User: The target is carbon monoxide dehydrogenase from an Acidobacteriota bacterium, possibly a single domain of it.

Target sequence: MLVNLTHTLTLATTQQDAWNLLRDTKRLAALIPSVESVTPVDVEKHVARIVERVGPFRLSLKLEVKIVQAVEPSLLQAELSGADSHGQNRLSGTICAELKKASSAGTLLSMDSRVEVTGTLATLGAAPIRRRANELFAQFAERLQGQFSPAGKESSS

Starting minibinder: SLELLYEAILNYADMENFSDNFKKAFKEAIRDVFKYLKSGNYTLDEFKKKAMELFKEKSKKYGLTSEELNDEAKNFFKEAILVLYEIKEAEQ

Modelled complex:
């Protein structure tokens, strides 16, 4: 089952500062609510452990994430693949992050995610998975915007 | 599909760390909920009320203790019936 997600976010910072955060794996992972740990395993390759709930299903996922393209300071593309701890679900796909100068004094982050889901989780259909992913992105967006504001709430966007 | 989700919920219950009596009560309740869901059209509130009645009936049948019926166990049943309702509504 294919799940497509598109999100945009305006950051109150320069394109280079936004890029530097996206390339800092520890700092980035700390902003993602479901990530328990991130461990480097090779150049541009990490293993992320993710704990999540979608409907009645609790998931413990081990995902390999590999950066396959990096065009500083504008484009970051990653491939992801993995499974849950019981082998009931498999995920594979791509995440593309693009940074552009906004018309105001800020940076626009565009994210396009394409994930193939197989196994038990796929029985839910795409809508519950998309809803949960959108909730996670909203939390991530709030935390990410907070990185570029002294109080995390001063920018009214 | 509704049938695939129903089977996935039953199989997932066996993977959870619940008591054997809970697993039996849960599976019987989910089977009865599935039959009820397929037999007609109901509001979400009507469906939830009936589903909770069926769960209480099976909980009594298997003599579940309050420890076995903790918040996690109750939430698991509530989430299961909600996704079954949602996928049936989406297929109509």
């Amino acid at each position: 089952m294919l799940v497509n997600l598109t999100h945009t976010l305006t950051l109150a910072t320069t394109q280079q500062d936004a890029w530097n955060l996206l390339r800092d794996t520890k700092r980035l992972a700390a902003l993602i609510p479901s990530v328990e740990s991130v461990t480097p395993v090779d150049v541009e390759k990490h293993v992320a452990r993710i704990v999540e709930r979608v409907g009645p299903f609790r998931l413990s996922l081990k995902l390999e994430v590999k950066i396959v393209q990096a065009v500083e300071p504008s484009l970051l593309q990653a491939e992801l693949s993995g499974a849950d701890s019981h082998g009931q679900n498999r995920l594979s796909g791509t995440i593309c992050a693009e940074l552009k100068k906004a018309s105001s004094a800020g940076t626009l982050l565009s994210m396009d995610s394409r994930v193939e889901v197989t196994g038990t989780l796929a029985t839910l259909g795409a809508a519950p998975i998309r809803r949960r992913a959108n909730e996670l992105f909203a939390q991530f967006a709030e935390r990410l915007q907070g990185q570029f504001s002294p109080a995390g709430k001063e920018s009214s966007s | 599909s509704l049938e695939l989700l129903y089977e996935a919920i039953l199989n997932y219950a066996d993977m959870e760390n619940f008591s054997d009596n809970f697993k039996k009560a849960f599976k019987e309740a989910i089977r009865d909920v599935f039959k009820y869901l397929k037999s007609g059209n109901y509001t979400l509130d009507e469906f939830k009320k009936k589903a909770m009645e069926l769960f209480k009936e099976k909980s009594k049948k298997y003599g579940l203790t309050s420890e076995e019926l903790n918040d996690e166990a109750k939430n698991f049943f509530k989430e299961a019936i909600l996704v079954l309702y949602e996928i049936k509504e989406a297929e109509q």

Model: All structures and binding effects here are computed rather than measured, so they may be mistaken.

User: The first design is p.Glu79Val/p.Ile87Val. In binder helix 4, Glu79 rests against target Gly55 and Pro56, while Ile87 grazes target Thr123 and Leu124. Would it bind less well than the starting template?

Model: Yes, it is predicted to bind less well. Val79 keeps both contacts, while Val87 brushes only Leu124. Such a small change in contacts does not clearly explain the loss.

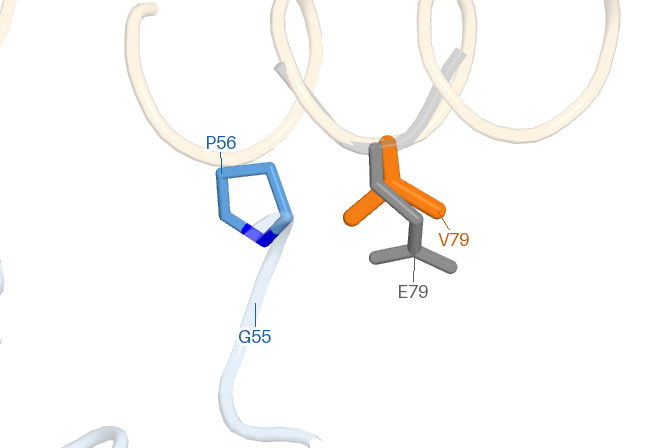
The p.Glu79Val site, with the old side chain gray, the new one orange, and target Gly55 and Pro56 blue. Dashes in these pictures mark polar contacts in a single prediction; the text counts only contacts that most of the models share.

User: In binder helix 1, Tyr12 lies against target Phe57 and hydrogen-bonds to the Arg58 backbone; in helix 4, Phe76 meets target Pro56. Is p.Tyr12Asp/p.Phe76Arg beneficial, detrimental or neutral?

Model: Strongly detrimental in the prediction, with no reliable placement of the binder. Putting two charges beside nonpolar target rings may be costly.

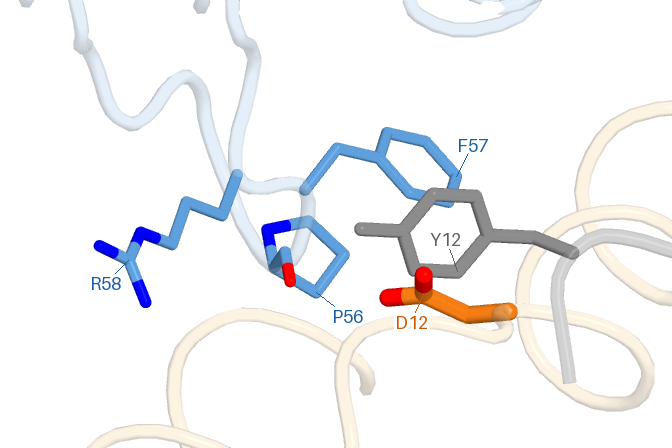
Binder p.Tyr12Asp beside target Pro56, Phe57 and Arg58.

User: In helix 4, binder Ala80 lightly touches target Pro56, and Glu86 forms a salt bridge with target Arg131. Does p.Ala80Asn/p.Glu86Tyr give tighter, looser or the same binding?

Model: Much looser binding is predicted, and the bound arrangement is uncertain. Tyrosine cannot supply the negative charge that pairs with Arg131, though polar Asn80 could also contribute.

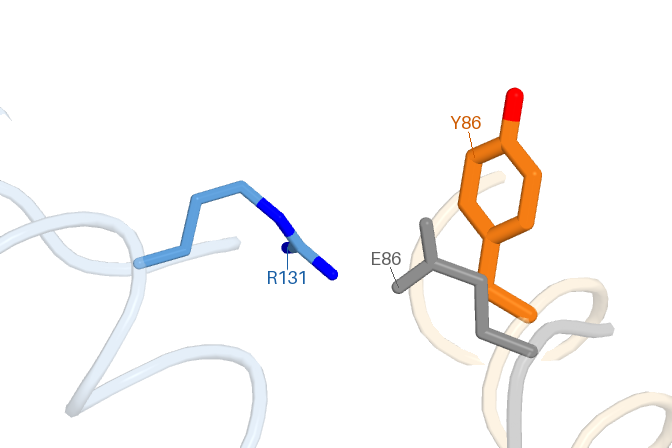
Binder p.Glu86Tyr with target Arg131.

User: Binder Leu5, in helix 1, nestles among target Phe57, Thr123 and Leu124, while Ala80 skims target Pro56. Does p.Leu5Phe/p.Ala80Trp weaken the interaction?

Model: Yes, the predicted interaction weakens greatly, and no dependable complex emerges. Both side chains grow, so crowding at one of the sites is plausible.

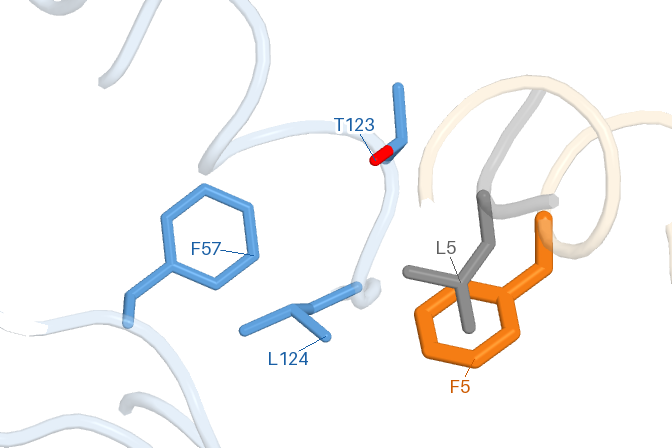
Binder p.Leu5Phe among target Phe57, Thr123 and Leu124.

User: Take p.Leu5Ile/p.Glu79Leu, changing that same leucine and the glutamate against target Gly55 and Pro56. Is it tolerated without loss of affinity?

Model: No, predicted affinity falls sharply, and the new contacts cannot be trusted. Isoleucine branches closer to the backbone than leucine and may fit poorly, but its effect cannot be separated from that of Leu79.

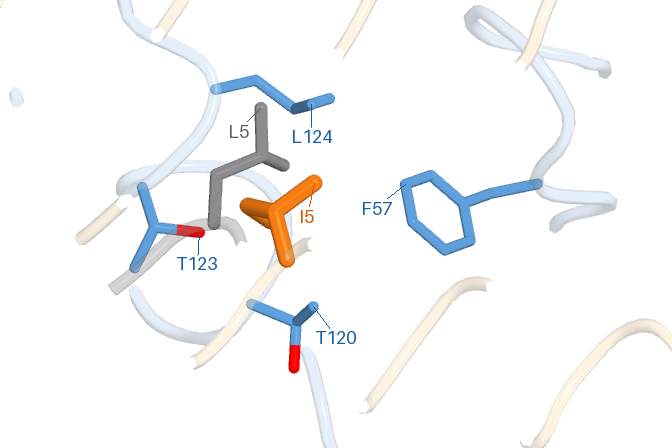
Binder p.Leu5Ile with target Phe57, Thr120, Thr123 and Leu124.

User: Binder Leu4 just reaches target Thr123, and Leu5 contacts target Phe57, Thr123 and Leu124. Would p.Leu4Lys/p.Leu5Phe bind less well than the template?

Model: No, it is expected to bind about as well, and the template stays. Lys4 still grazes Thr123, while Phe5 keeps leucine's partners and adds target Pro56. Binder Ile9 also gains Pro56, but Val83 loses it and Met15 loses target His86. Phenylalanine apparently fits here, which points to Trp80 as the likelier problem in the earlier pairing.

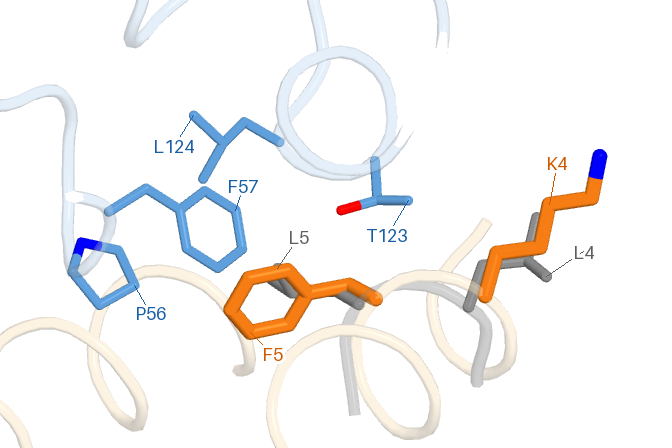
Binder p.Leu4Lys/p.Leu5Phe with target Pro56, Phe57, Thr123 and Leu124.

User: Consider p.Leu4Val/p.Tyr12Pro. Leu4 brushes target Thr123, and Tyr12 engages target Phe57 and the Arg58 backbone. Beneficial, detrimental or neutral?

Model: Detrimental, by a large predicted margin, with no credible docking. Proline lacks a backbone amide hydrogen and may distort helix 1, although Val4 could share the blame.

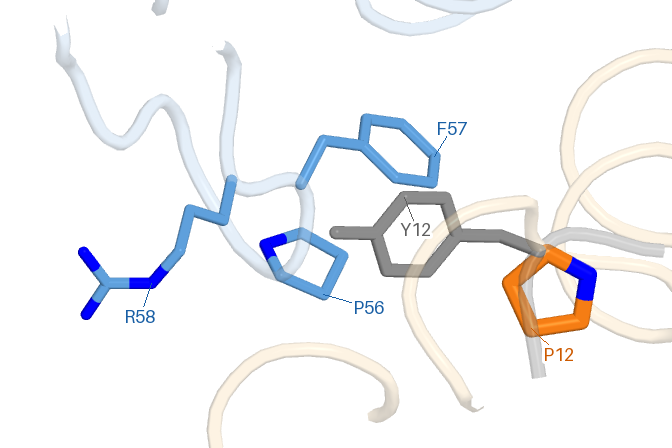
Binder p.Tyr12Pro, laid onto the template's pose, near target Pro56, Phe57 and Arg58.

User: With p.Leu5Thr/p.Glu79Phe, the binder changes its contacts with target Phe57, Thr123 and Leu124 at position 5, and with Gly55 and Pro56 at position 79. Tighter, looser or the same?

Model: Far looser, as modelled, and the binder's position is unresolved. Small, polar threonine probably covers the nonpolar patch less well, and Phe79 may be awkward against the target loop.

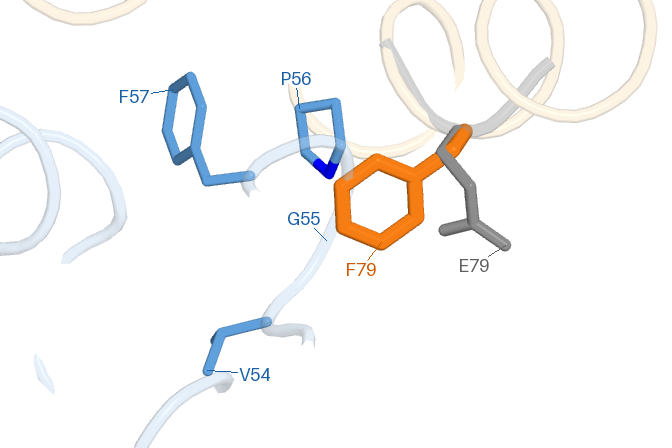
Binder p.Glu79Phe, overlaid on the template's pose, beside target Val54, Gly55, Pro56 and Phe57.

User: Binder Phe76 and Glu79 both lean on target Pro56, and Glu79 also meets Gly55. Does p.Phe76Asn/p.Glu79Lys weaken the interaction?

Model: Yes, the computed interaction is much weaker. Asn76 hardly reaches Pro56, and Lys79 retains only Gly55. Binder Leu5 loses target Leu124, and Tyr12 loses its hydrogen bond. Gains elsewhere, including a salt bridge from binder Asp14 to target Arg53, apparently cannot offset the poorer fit.

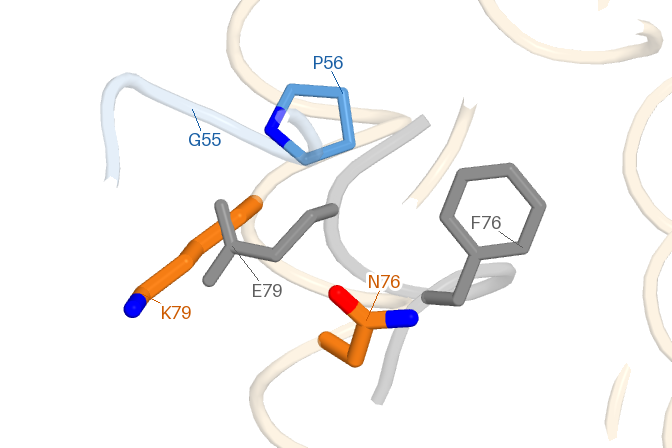
Binder p.Phe76Asn/p.Glu79Lys against target Gly55 and Pro56.

User: At the binder's tip, Ser1 makes glancing contact with target Thr123, as Ala80 does with target Pro56. Gain, loss or no change from p.Ser1His/p.Ala80Glu?

Model: A large predicted loss, without a trustworthy bound structure. Burying a carboxylate beside Pro56 could be unfavorable, but His1 is not tested separately.

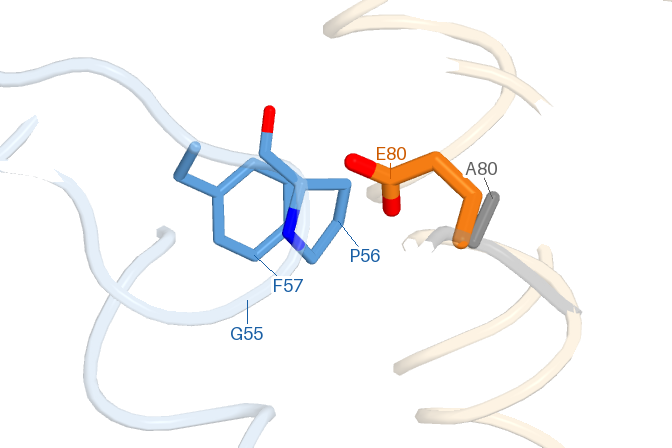
Binder p.Ala80Glu, superimposed on the template's pose, near target Gly55, Pro56 and Phe57.

User: Binder Tyr12 contacts target Phe57 and Arg58, and Glu79 contacts target Gly55 and Pro56. Is p.Tyr12Met/p.Glu79Lys tolerated without loss of affinity?

Model: No, computed affinity drops steeply, and the interface is too uncertain to read. Methionine cannot reproduce tyrosine's hydrogen bond, but Lys79 now appears in two poor designs, so either could be responsible.

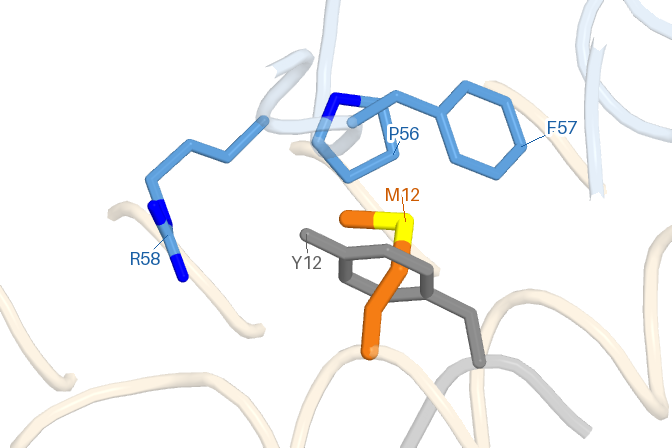
Binder p.Tyr12Met beside target Pro56, Phe57 and Arg58.

User: Binder Asn70 sits in a loop with no lasting target contact, and Ile87 skims target Thr123 and Leu124. Would p.Asn70Ser/p.Ile87Arg bind less well than the template?

Model: No, it is predicted to bind better and becomes the template. Ser70 also has no stable partner, while Arg87 lightly touches target Thr123, Leu124 and Gly125. Its positive charge may suit the exposed backbone carbonyls where that target helix ends, though these faint contacts do not establish the cause.

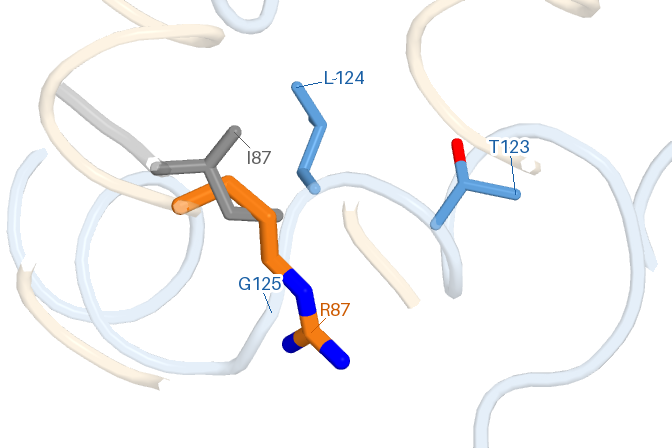
Binder p.Ile87Arg near target Thr123, Leu124 and Gly125.

User: In this template, Leu5 sits among target Phe57, Thr123 and Leu124, and loop residue Met15 rests on target Gln88. Choose a label for p.Leu5Lys/p.Met15Pro: beneficial, detrimental or neutral.

Model: Heavily detrimental, the prediction says, with no well-defined binding mode. Lysine would bring charge into a largely nonpolar patch, and proline may constrain the binder loop.

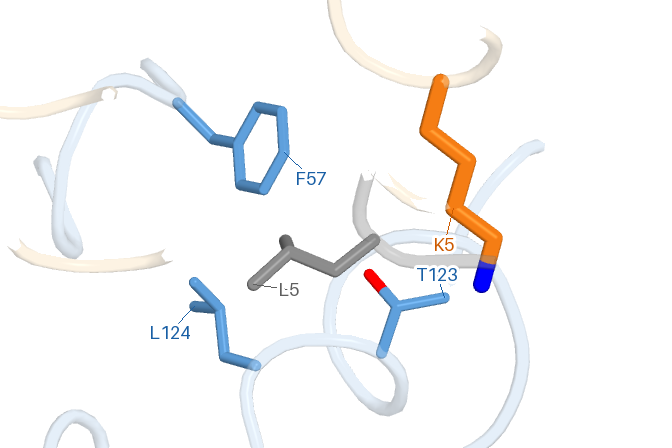
Binder p.Leu5Lys, placed on the template's pose, among target Phe57, Thr123 and Leu124.

User: Binder Phe76 and Ala80 now both press against target Pro56. What is the verdict on p.Phe76His/p.Ala80Met: tighter, looser or the same?

Model: About the same predicted binding, so neither substitution is kept. His76 only grazes target Arg53, while Met80 covers target Gly55 and Pro56. Helix 1 trades contacts too: among other shifts, Ala8 gains target Phe57 as Ile9 and Tyr12 lose it. Flexible methionine may replace the nonpolar cover that Phe76 provides.

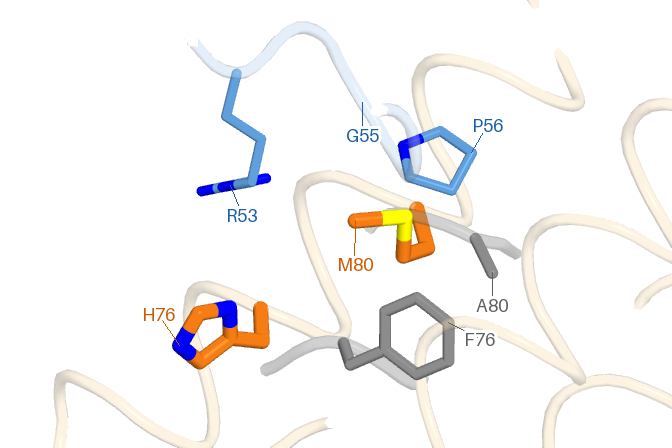
Binder p.Phe76His/p.Ala80Met with target Arg53, Gly55 and Pro56.

User: Binder Tyr12 meets target Phe57 and hydrogen-bonds to the Arg58 backbone, while Lys74, in helix 4, has no consistent target partner. Does p.Tyr12Gln/p.Lys74Leu weaken the interaction?

Model: No, the modelled interaction tightens, and this becomes the template. Gln12 hydrogen-bonds to target Thr120, and Leu74 makes no lasting contact. Binder Ala8 gains target Phe57, Ile9 gains target Pro56 as Glu79 loses it, and Asp14 forms a salt bridge with target Arg53. Slimmer glutamine may let helix 1 settle more snugly, though Leu74 could help indirectly.

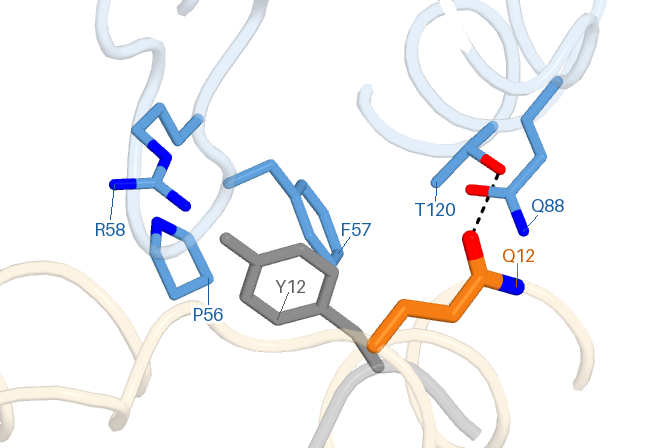
Binder p.Tyr12Gln with target Pro56, Phe57, Arg58, Gln88 and Thr120.

User: Binder Glu79 now rests on target Gly55, and Arg87 brushes target Thr123, Leu124 and Gly125. Gain, loss or no change from p.Glu79Asp/p.Arg87Tyr?

Model: A large computed loss. Asp79 keeps Gly55 and Tyr87 lies more firmly against Thr123 and Leu124, but binder Ile9 loses target Pro56. The contacts alone hardly explain the size of the drop; arginine's missing charge or aspartate's weaker preference for helices may matter.

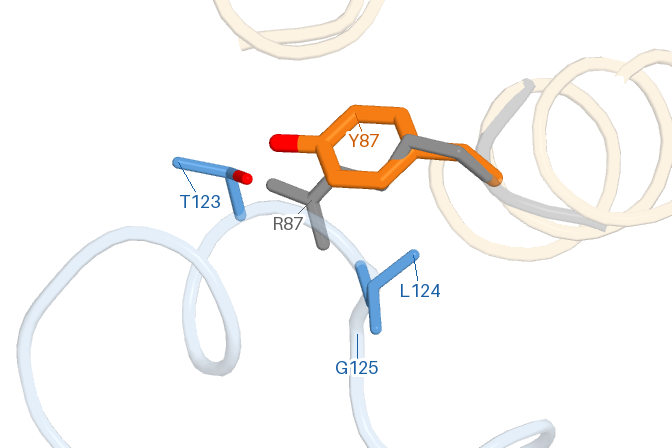
Binder p.Arg87Tyr beside target Thr123, Leu124 and Gly125.

User: Binder Glu86 pairs with target Arg131, next to Arg87 and its light contacts with target Thr123 through Gly125. Is p.Glu86Asn/p.Arg87Ala tolerated without loss of affinity?

Model: No, predicted affinity is far lower. Neither new residue holds a target contact. Binder Ile9, Glu79 and Val83 also lose target Pro56, Gly55 and Pro128, respectively. The two charged residues may together anchor this end of helix 4 and steady the wider interface.

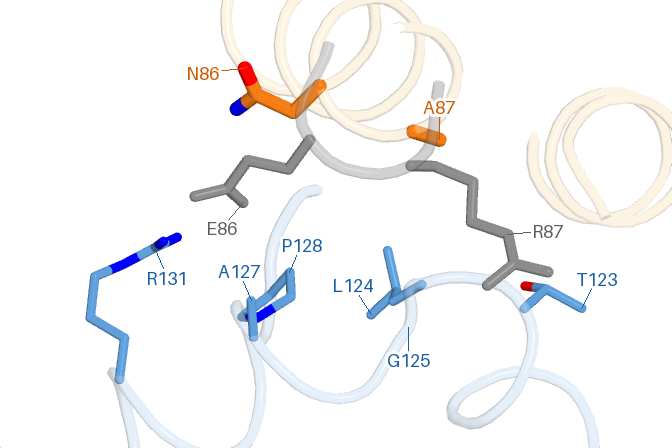
Binder p.Glu86Asn/p.Arg87Ala near target Thr123, Leu124, Gly125, Pro128 and Arg131.

User: Binder Ile9, in helix 1, sits against target Pro56 and Phe57, which Ala13 in the following loop only grazes. Would p.Ile9Val/p.Ala13Ile bind less well than the template?

Model: Yes, it is expected to bind less well. Val9 retains only Phe57, while Ile13 contacts both rings. Binder Asp14 loses its salt bridge to target Arg53 and its backbone hydrogen bond to Pro56. Moving bulk from position 9 to 13 may displace the loop, costing more than the added contact returns.

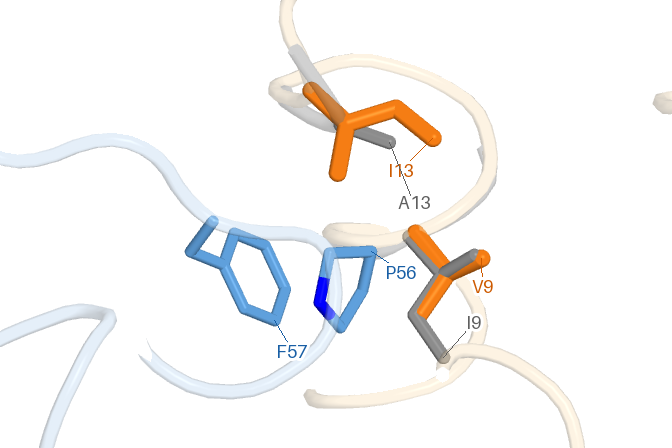
Binder p.Ile9Val/p.Ala13Ile against target Pro56 and Phe57.

User: Which design is best overall, and what does this target want from a binder?

Model: The best carries p.Tyr12Gln/p.Asn70Ser/p.Lys74Leu/p.Ile87Arg. It is predicted to bind far better than the start, with a confidently modelled interface.

Its sequence: SLELLYEAILNQADMENFSDNFKKAFKEAIRDVFKYLKSGNYTLDEFKKKAMELFKEKSKKYGLTSEELSDEALNFFKEAILVLYERKEAEQ

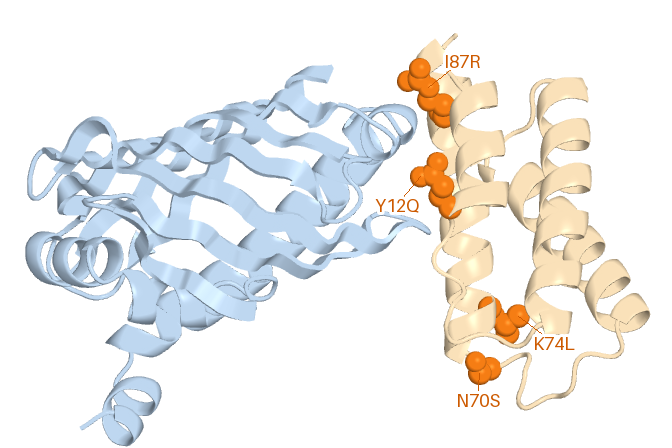
The whole final complex, with the target pale blue, the binder pale orange, and side chains that differ from the start as orange spheres.

The predictions favor nonpolar cover for target Pro56, Phe57, Thr123 and Leu124. Binder helix 1 supplies Leu4, Leu5, Ala8 and Ile9, while helix 4 supplies Phe76, Ala80 and Val83. There is some latitude: Lys4 with Phe5 is about neutral, as is His76 with Met80.

Around that core, they favor polar binder residues: Gln12 hydrogen-bonding to target Thr120, Asp14 pairing with target Arg53 and Arg58, and Glu86 pairing with target Arg131. They also favor keeping binder Glu79 beside target Gly55, since every design replacing it fares worse, and Arg87 near target Gly125. Ser70 and Leu74 accompany the gains without steady target contacts.

Because substitutions come in pairs, individual blame remains an inference. Still, the predictions disfavor designs with isoleucine, threonine or lysine at binder position 5; aspartate, proline or methionine at 12; arginine or asparagine at 76; and asparagine, glutamate or tryptophan at 80. They also argue against removing the charge of Glu86, or adding nonpolar contact at the expense of Asp14's bonds to the target.